Mutations in a helical minibinder against an XRE-family transcriptional regulator

The target was a transcriptional regulator with an XRE-family helix-turn-helix domain, from an unclassified Thermoactinomyces; the sequence may cover only one domain of the protein.

Target sequence: MEIFSERLRKLRELRGWTQKEVAEALHVDRKTVTGYESSGRTPRERDILVNLVKLFNTTSDYLFGITDDPSPRREQTMEEKLENDPYLQGILKQIESNRRFTEDKKKELRKQMIELYIQGLSDVD

Starting binder, 75 residues: DEEEEEEEEEDEKFLKNFMKLAMRLYRRFERRLKRISESSPSNSEETRRLKRRILEKPDKFYERLFRILENYFSQ

Predicted structure:
Amino acid sequence: MEIFSERLRKLRELRGWTQKEVAEALHVDRKTVTGYESSGRTPRERDILVNLVKLFNTTSDYLFGITDDPSPRREQTMEEKLENDPYLQGILKQIESNRRFTEDKKKELRKQMIELYIQGLSDVD
Amino acid sequence: DEEEEEEEEEDEKFLKNFMKLAMRLYRRFERRLKRISESSPSNSEETRRLKRRILEKPDKFYERLFRILENYFSQ
Repeated sequence: MEIFSERLRKLRELRGWTQKEVAEALHVDRKTVTGYESSGRTPRERDILVNLVKLFNTTSDYLFGITDDPSPRREQTMEEKLENDPYLQGILKQIESNRRFTEDKKKELRKQMIELYIQGLSDVD
Repeated sequence: DEEEEEEEEEDEKFLKNFMKLAMRLYRRFERRLKRISESSPSNSEETRRLKRRILEKPDKFYERLFRILENYFSQ
């Protein structure tokens, strides 16, 4: 198994993502993600690699085996983590655009969603 | 009727997306727990601390999850 494929799969599974969810977040076909993890293919486009690095809070050096340290050079702030998760952002947008909700209800739902997400990221480390 | 149908589609989309996110957060938790369990002795202080956090975290997580659903679908 290629080092890129192994490390991508490991990060994806540790973070709780399915291959389909990663593909949706990267705006690529699921088969493209499957190819990264099973056949040693790597992203040809810089934007895909940059988005992978952001999505998994890691580095290209780690993914390509230059270092064994998966940590980013700069740890993302909580605000950055929230902004870099397209599933969370999509849900927040759905709440904001819902015409049936008062502004108070939108505010409370956004708060509740963010609290749930932050709790979900809390490490038991 | 078209308006009601659009509202049902919107709610189904929200529920689908919300449950995907909730499941992902739960899978993240399970994976970390499994890793700690495999790497630690059964009687370690690390394992006991983890057990306490496990009992607290699932209760609070489910409470927040159900509160969101209750709030979304109220009114």

The site lay mainly along the target's C-terminal helices. There the binder's two helices met a hydrophobic surface that included the target's Ile91, Leu109, Met113, Leu116 and Tyr117, bordered by charged residues such as Arg100 and Asp123. All structures and changes in binding described here were computed, and none was measured. Mutations always refer to the binder, and each trial was built on and compared with the current lead, initially the starting binder.

Trial 1. The predicted effect of E2P+L50R+K57N was stronger binding. Binder positions 2 and 50 had no lasting contact with the target before or after. On the second helix, Lys57 had hydrogen-bonded to the target's Gln119 and the backbone of Ser122, whereas Asn57 bonded only to Gln119. These contacts did not explain the gain. All three mutations were carried forward.

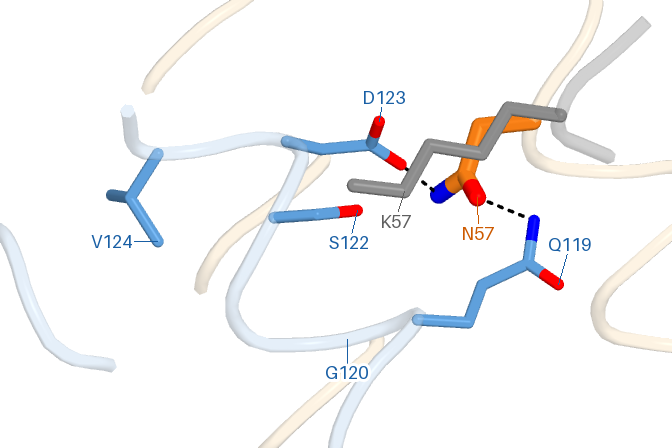
K57N near the target's Gln119 and Ser122, with the old side chain gray, the new one orange and target residues blue. These views use one predicted model apiece and draw its polar contacts as dashes; only those that persist from model to model count as bonds in the text.

Trial 2. With E7G+R28Q+N57R+L65F, the binder was predicted to bind less readily. Its Arg57 gained a salt bridge to the target's Asp123, and Gln28 removed a like-charge pairing with the target's Arg15. However, contacts with the target's Arg100 and Leu121 were lost at positions 7 and 28, while Phe65 only grazed the target's Leu116. Glycine may also have destabilized the first helix. The lead was unchanged.

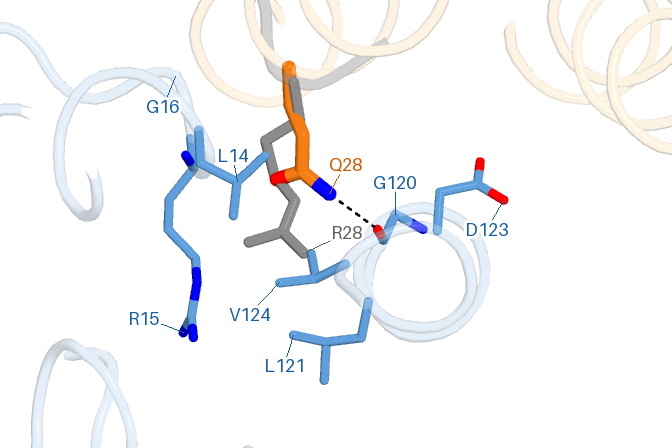
R28Q among the target's Arg15, Gly120, Leu121 and Val124.

Trial 3. The modeled complex suggested that L25Y+N57D+F61W+L65N loosened binding. The binder's Leu25 had rested against the target's Leu116, Tyr117 and Gly120, but Tyr25 reached only Gly120. Asp57 put a negative charge near the target's Asp123. Trp61 and Asn65 both stayed beside the target's Leu116. Poorer hydrophobic fit and charge repulsion were both plausible causes, and the set was dropped.

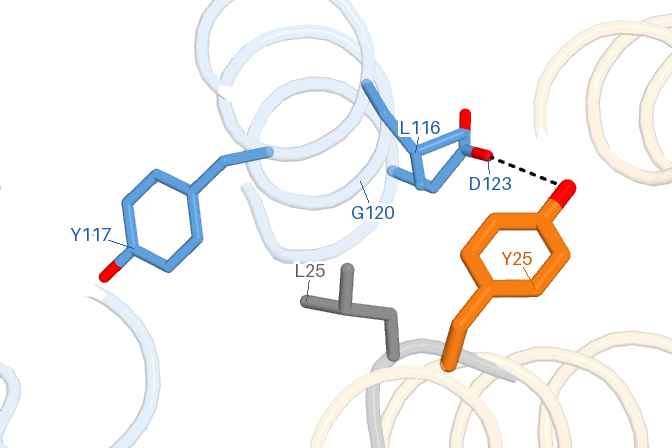
L25Y beside the target's Leu116, Tyr117 and Gly120.

Trial 4. R67K+I68S appeared to leave predicted affinity far lower, and the variant could not be placed reliably on the target. In the lead, the binder's Arg67 only brushed the target's Gln112, while Ile68 sat against Gln112, Met113 and Leu116. Replacing that branched hydrocarbon with a small polar serine was the likelier cause, though it was not tested alone.

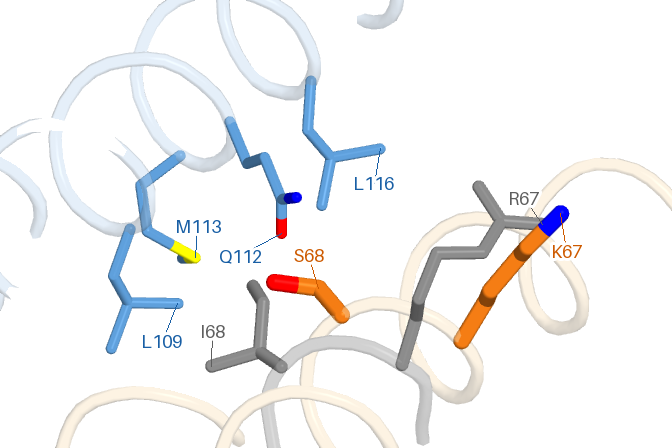
I68S and R67K near the target's Gln112, Met113 and Leu116.

Trial 5. When introduced into the lead, D11E+F14L greatly impaired predicted binding, leaving no trustworthy model of the complex. The binder's Asp11 had formed a salt bridge with the target's Arg100, and Phe14 had covered the target's Ile91 and Ile95. Since glutamate preserved the charge, loss of the broad aromatic ring seemed the more probable explanation.

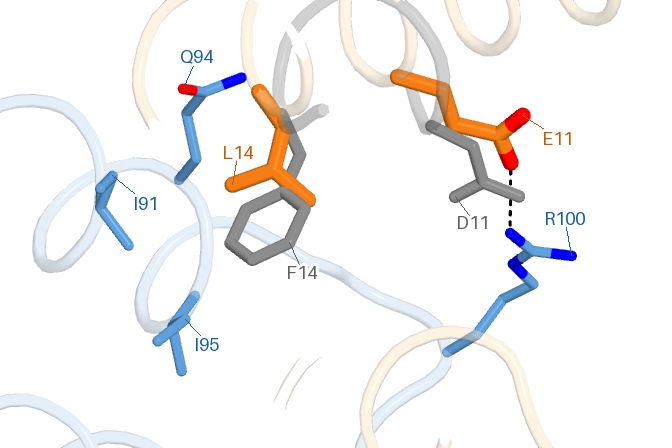
F14L and D11E near the target's Ile91, Ile95 and Arg100.

Trial 6. The computed effect of E7I+F18L+N71L was that binding became neither stronger nor weaker. The binder's Ile7 still met the target's Arg100, while Leu18 kept the target's Met113 but lost Leu116. Leu71 gave up a hydrogen bond to the target's Gln112 and lay against Glu108 as well as Leu109. Gains and losses may have canceled, and none of the three was kept.

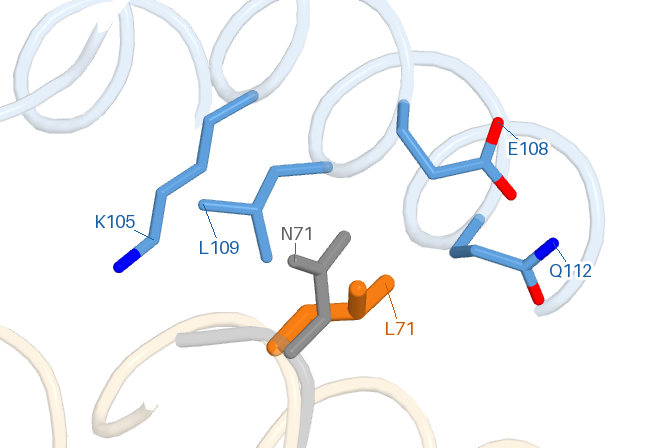
N71L among the target's Lys105, Glu108, Leu109 and Gln112.

Trial 7. Carrying R28Y+R32Y, the binder was expected to bind far less readily. Its Arg28 had touched the target's Arg15 and Leu121, and Arg32 had paired with the target's Asp123. Neither tyrosine held a contact, and the binder's Arg24 and Arg27 also lost the target's Gly16. Rigid rings seemed poorly suited to this charged edge of the site.

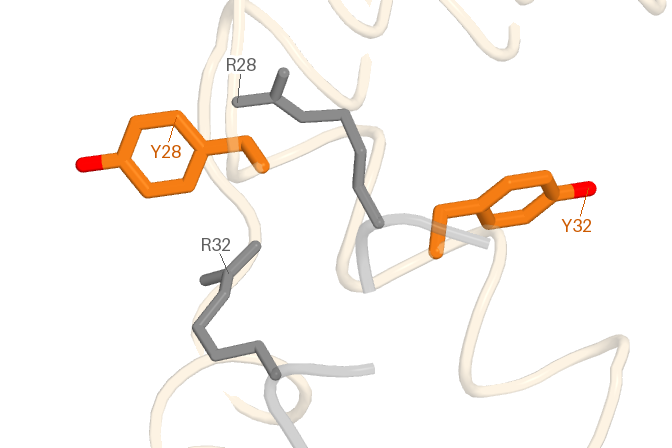
R28Y and R32Y, with the old binder laid onto the new pose and no target residue close enough to draw.

Trial 8. In the modeled complex, R24L+R64K did not appreciably change binding. The binder's Leu24 gave up arginine's salt bridge to the target's Asp85, but lay against Trp17, Glu21 and Tyr87. Lys64 lost a hydrogen bond to the target's Gln119 while staying against it and Leu116. Both arginines thus appeared replaceable, although the lead retained them.

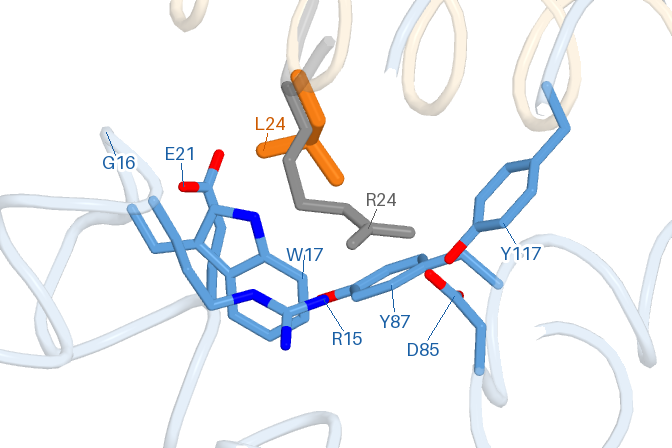
R24L among the target's Trp17, Glu21, Asp85 and Tyr87.

Trial 9. L21A+R32Q+P58M+R67Y seemed to leave predicted affinity higher. The binder's Gln32 replaced the salt bridge to the target's Asp123 with a hydrogen bond, and Tyr67 bonded to the target's Glu108 while leaning on Gln112. Met58 made no lasting contact. Ala21 kept the target's Tyr117 but lost Leu88 and Ile91; its smaller size may have let the helix settle, since the binder's Leu25 now reached the target's Leu121. No single mutation could be credited, and all four entered the lead.

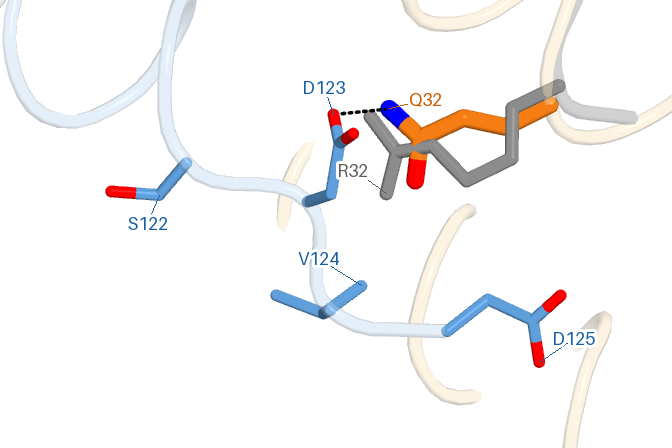
R32Q beside the target's Asp123 and Val124, with the old binder laid onto the new pose.

Trial 10. Introducing R31I+I68R+S74Y severely impaired predicted binding, and no dependable pose emerged. The binder's Arg31 had hydrogen-bonded to the backbone of the target's Leu14, and Ser74 had bonded through its own backbone to the target's Lys105. Arg68 would have brought a charge against the target's Met113 and Leu116, a probable mismatch consistent with trial 4.

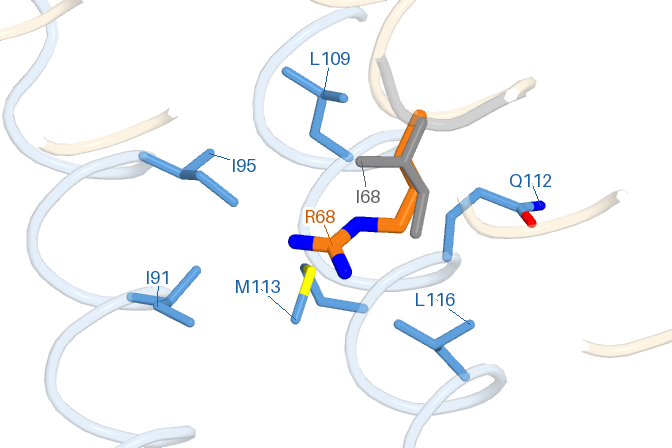
I68R near the target's Met113 and Leu116, with the variant laid onto the earlier design's pose.

Trial 11. The predicted effect of E10Q+R35I+R64K+Y72E was much weaker binding. The binder's Glu72 gained a salt bridge to the target's Lys105 but lost tyrosine's contact with Phe101. Gln10 no longer hydrogen-bonded to the target's Asn98, Lys64 lost bonds to Gln112 and Gln119, and Ile35 met the target's Leu14. Because R64K had been tolerated in trial 8, suspicion fell more on the lost aromatic ring.

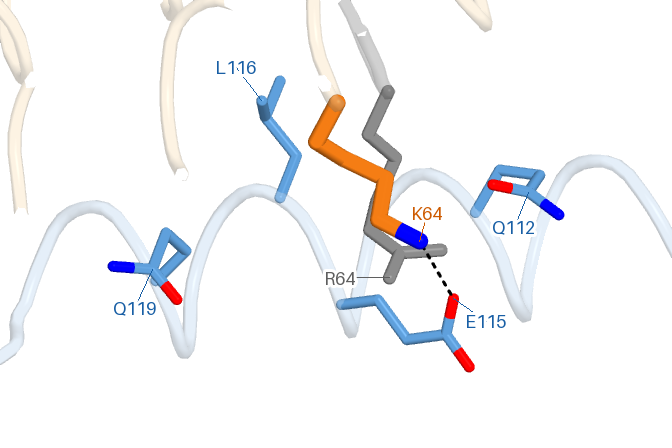
R64K among the target's Gln112, Glu115, Leu116 and Gln119.

Trial 12. With R28V+K60R+L65M, the binder was predicted to bind about as before, and the lead stood. Its Val28 gave up arginine's salt bridge to the target's Asp123 and hydrogen bonds to the backbone of Gly120 and Leu121. Arg60 remained marginal, while Met65 made fuller contact with the target's Leu116. The polar network of the binder's Arg28 was apparently dispensable, unless the methionine compensated.

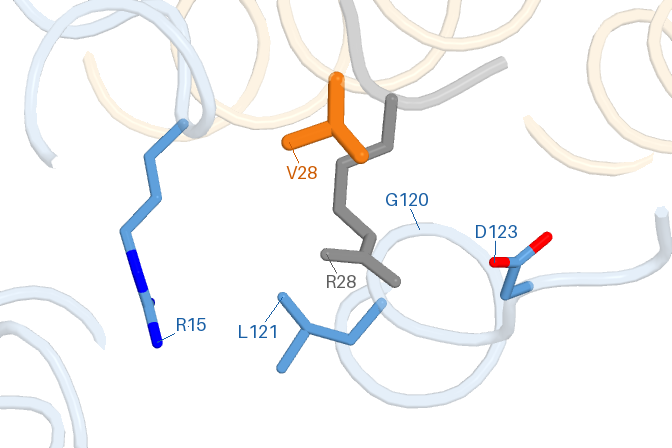
R28V near the target's Arg15, Gly120, Leu121 and Asp123.

Trial 13. The model suggested that Q32Y+I68T loosened binding sharply, with no reliable placement of the binder. Tyrosine replaced the glutamine bonded to the target's Asp123, and threonine offered less hydrophobic surface than isoleucine to the target's Met113 and Leu116. Both positions had figured in earlier large losses, so either could have been responsible.

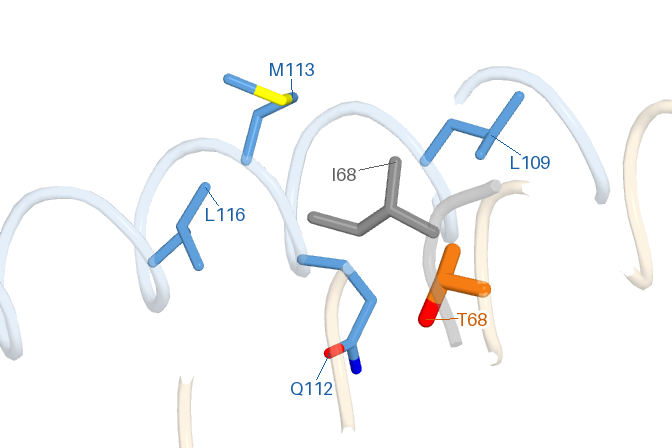
I68T near the target's Met113 and Leu116, with the variant laid onto the earlier design's pose.

Trial 14. It appeared that E7L+F18Y+Q32M left predicted affinity lower. The binder's Tyr18 kept phenylalanine's contacts with the target's Met113 and Leu116, but carried a hydroxyl into hydrophobic surroundings. Leu7 scarcely reached the target's Arg100, and Met32 lost the hydrogen bond to Asp123. Along with the tyrosine variants, this hinted that position 32 needed a flexible polar side chain.

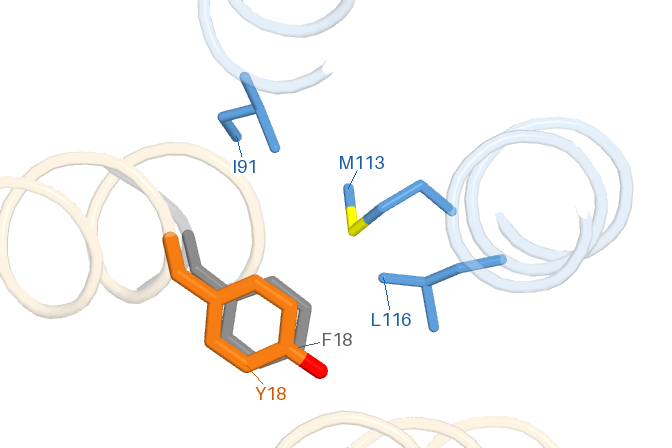
F18Y beside the target's Ile91, Met113 and Leu116.

Trial 15. Added to the lead, N17L+N71L improved predicted binding. The binder's Leu17 gave up a hydrogen bond to the target's Gln94 and spread across Tyr87, Gly90 and Ile91. Leu71 added contact with the target's Glu108 while keeping Leu109 and its backbone bond to Lys105. Both plausibly extended the hydrophobic interface. N71L had been part of a neutral set in trial 6, which pointed toward N17L without isolating it. Both were carried forward.

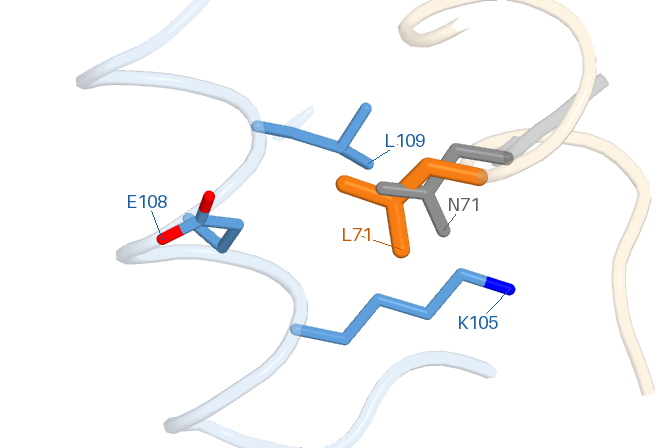
N71L beside the target's Lys105, Glu108 and Leu109.

Trial 16. D11A+R24K+F61L was predicted to make binding neither stronger nor weaker, and was not adopted. The binder's Ala11 lost the salt bridge to the target's Arg100, while Lys24 exchanged contact with the target's Tyr87 for a bridge to Asp85. Leu61 kept the target's Leu116 but lost Gly120. Tolerance of alanine at position 11 strengthened the case against F14L in trial 5.

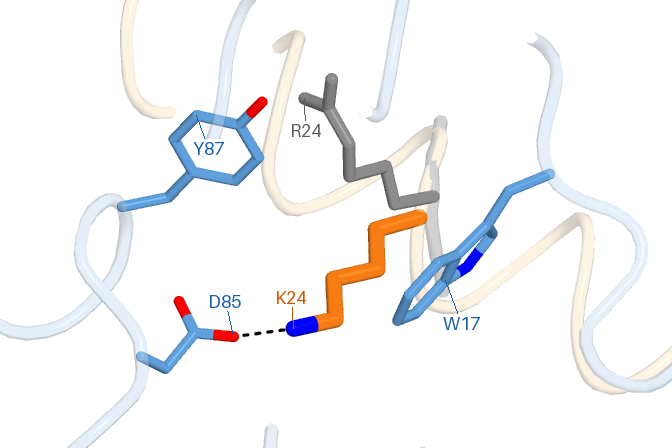
R24K near the target's Asp85 and Tyr87, with the old binder laid onto the new pose.

Trial 17. Bearing L25V+R50D, the binder was expected to bind much less readily. Its Leu25 had fitted among the target's Leu116, Tyr117, Gly120 and Leu121, whereas the shorter valine touched only Gly120. Arg50 had only skimmed the target's Asp125, and aspartate made no contact. An underfilled hydrophobic patch was the clearer explanation, although the charge reversal may have contributed.

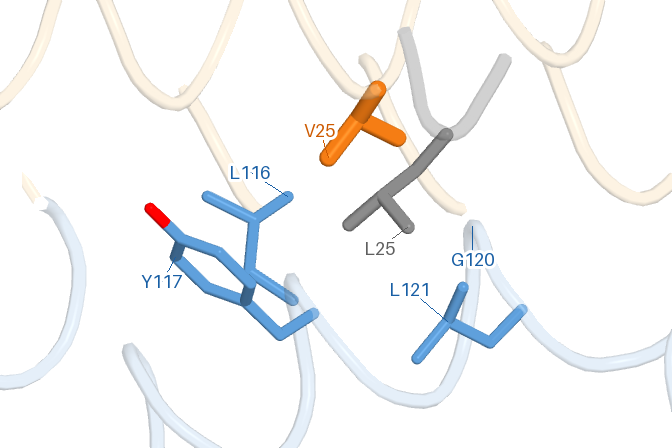
L25V among the target's Leu116, Tyr117, Gly120 and Leu121.

Trial 18. The modeled complex indicated that R24H+L25F+F29E greatly loosened binding. The binder's His24 stayed against the target's Tyr87. Phe25 reached the target's Leu88 and kept Leu116 and Tyr117, but lost Gly120 and Leu121. Glu29 largely gave up phenylalanine's contact with the target's Gly120. Together they seemed to uncover the end of the target's last helix.

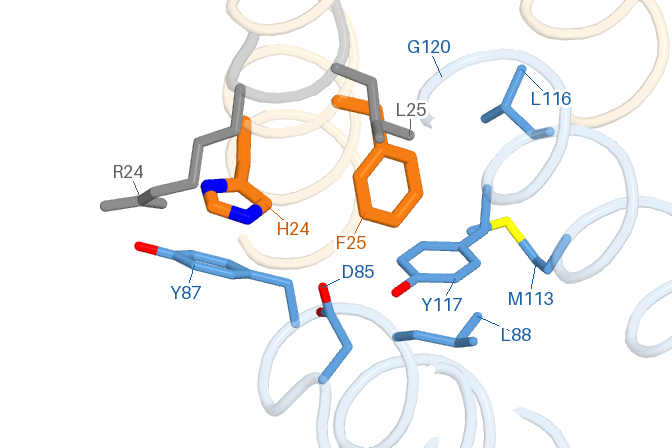
L25F and R24H near the target's Tyr87, Leu88, Leu116 and Tyr117.

Trial 19. E7L+F14Y+L17I+R28Y seemed to leave predicted affinity far lower. The binder's Leu7 still met the target's Arg100, and Tyr14 added Gln94 and Ile95 to its contact with Ile91. However, Ile17 lost the target's Tyr87 and Gly90, and Tyr28 traded its polar bonds for contact with the target's Val124. The unmutated Leu25 also lost the target's Leu116 and Tyr117, suggesting that the first helix had shifted.

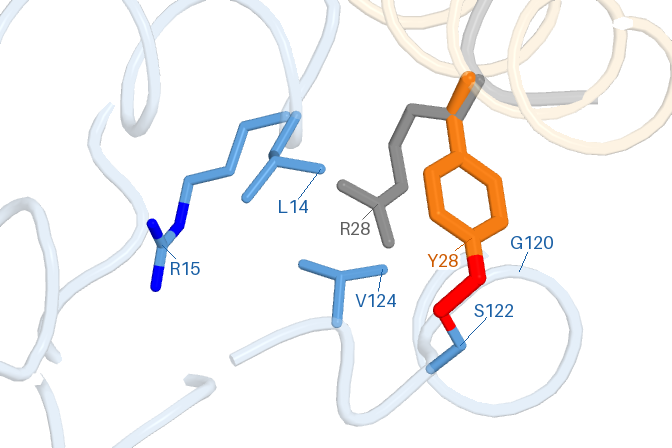
R28Y near the target's Gly120 and Val124, with the old binder laid onto the new pose.

The best design was the lead from trial 15, carrying E2P+N17L+L21A+R32Q+L50R+K57N+P58M+R67Y+N71L. It was predicted to bind far better than the starting binder, with a confidently modeled interface.

Final sequence: DPEEEEEEEEDEKFLKLFMKAAMRLYRRFERQLKRISESSPSNSEETRRRKRRILENMDKFYERLFYILELYFSQ

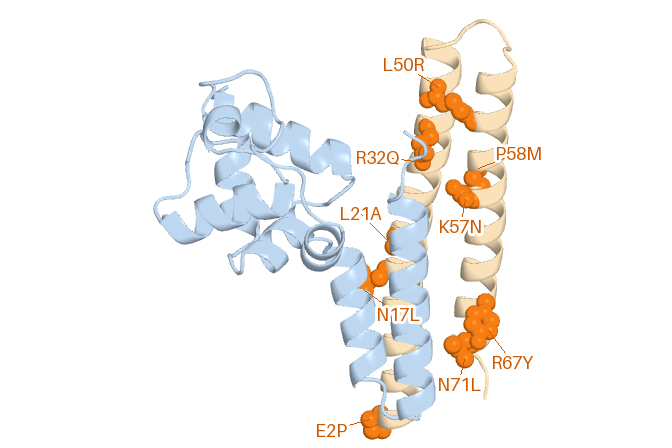
The whole final complex, with the target pale blue, the binder pale orange and side chains that differ from the start as orange spheres.

The predictions favored well-fitted hydrophobic side chains along the target's C-terminal helices, although no mutation was tested alone. The strongest evidence concerned the binder's Ile68, against the target's Met113 and Leu116, and Leu25, against the target's Leu116, Tyr117, Gly120 and Leu121. Every variant that changed either fared worse. Phe14 over the target's Ile91 and Tyr72 against its Phe101 and Leu109 also looked worth preserving, and leucines at binder positions 17 and 71 accompanied a gain.

At the rim, the predictions favored a flexible hydrogen-bond donor at binder position 32, facing the target's Asp123, and accepted a small Ala21 with Tyr67. Binder positions 11, 24 and 64 tolerated some substitutions, and new salt bridges did not ensure improvement. The choices to avoid were polar or charged residues at 68, shorter or aromatic residues at 25, tyrosine at 28 or 32, and, more tentatively, replacing the aromatic residues at 14 or 72.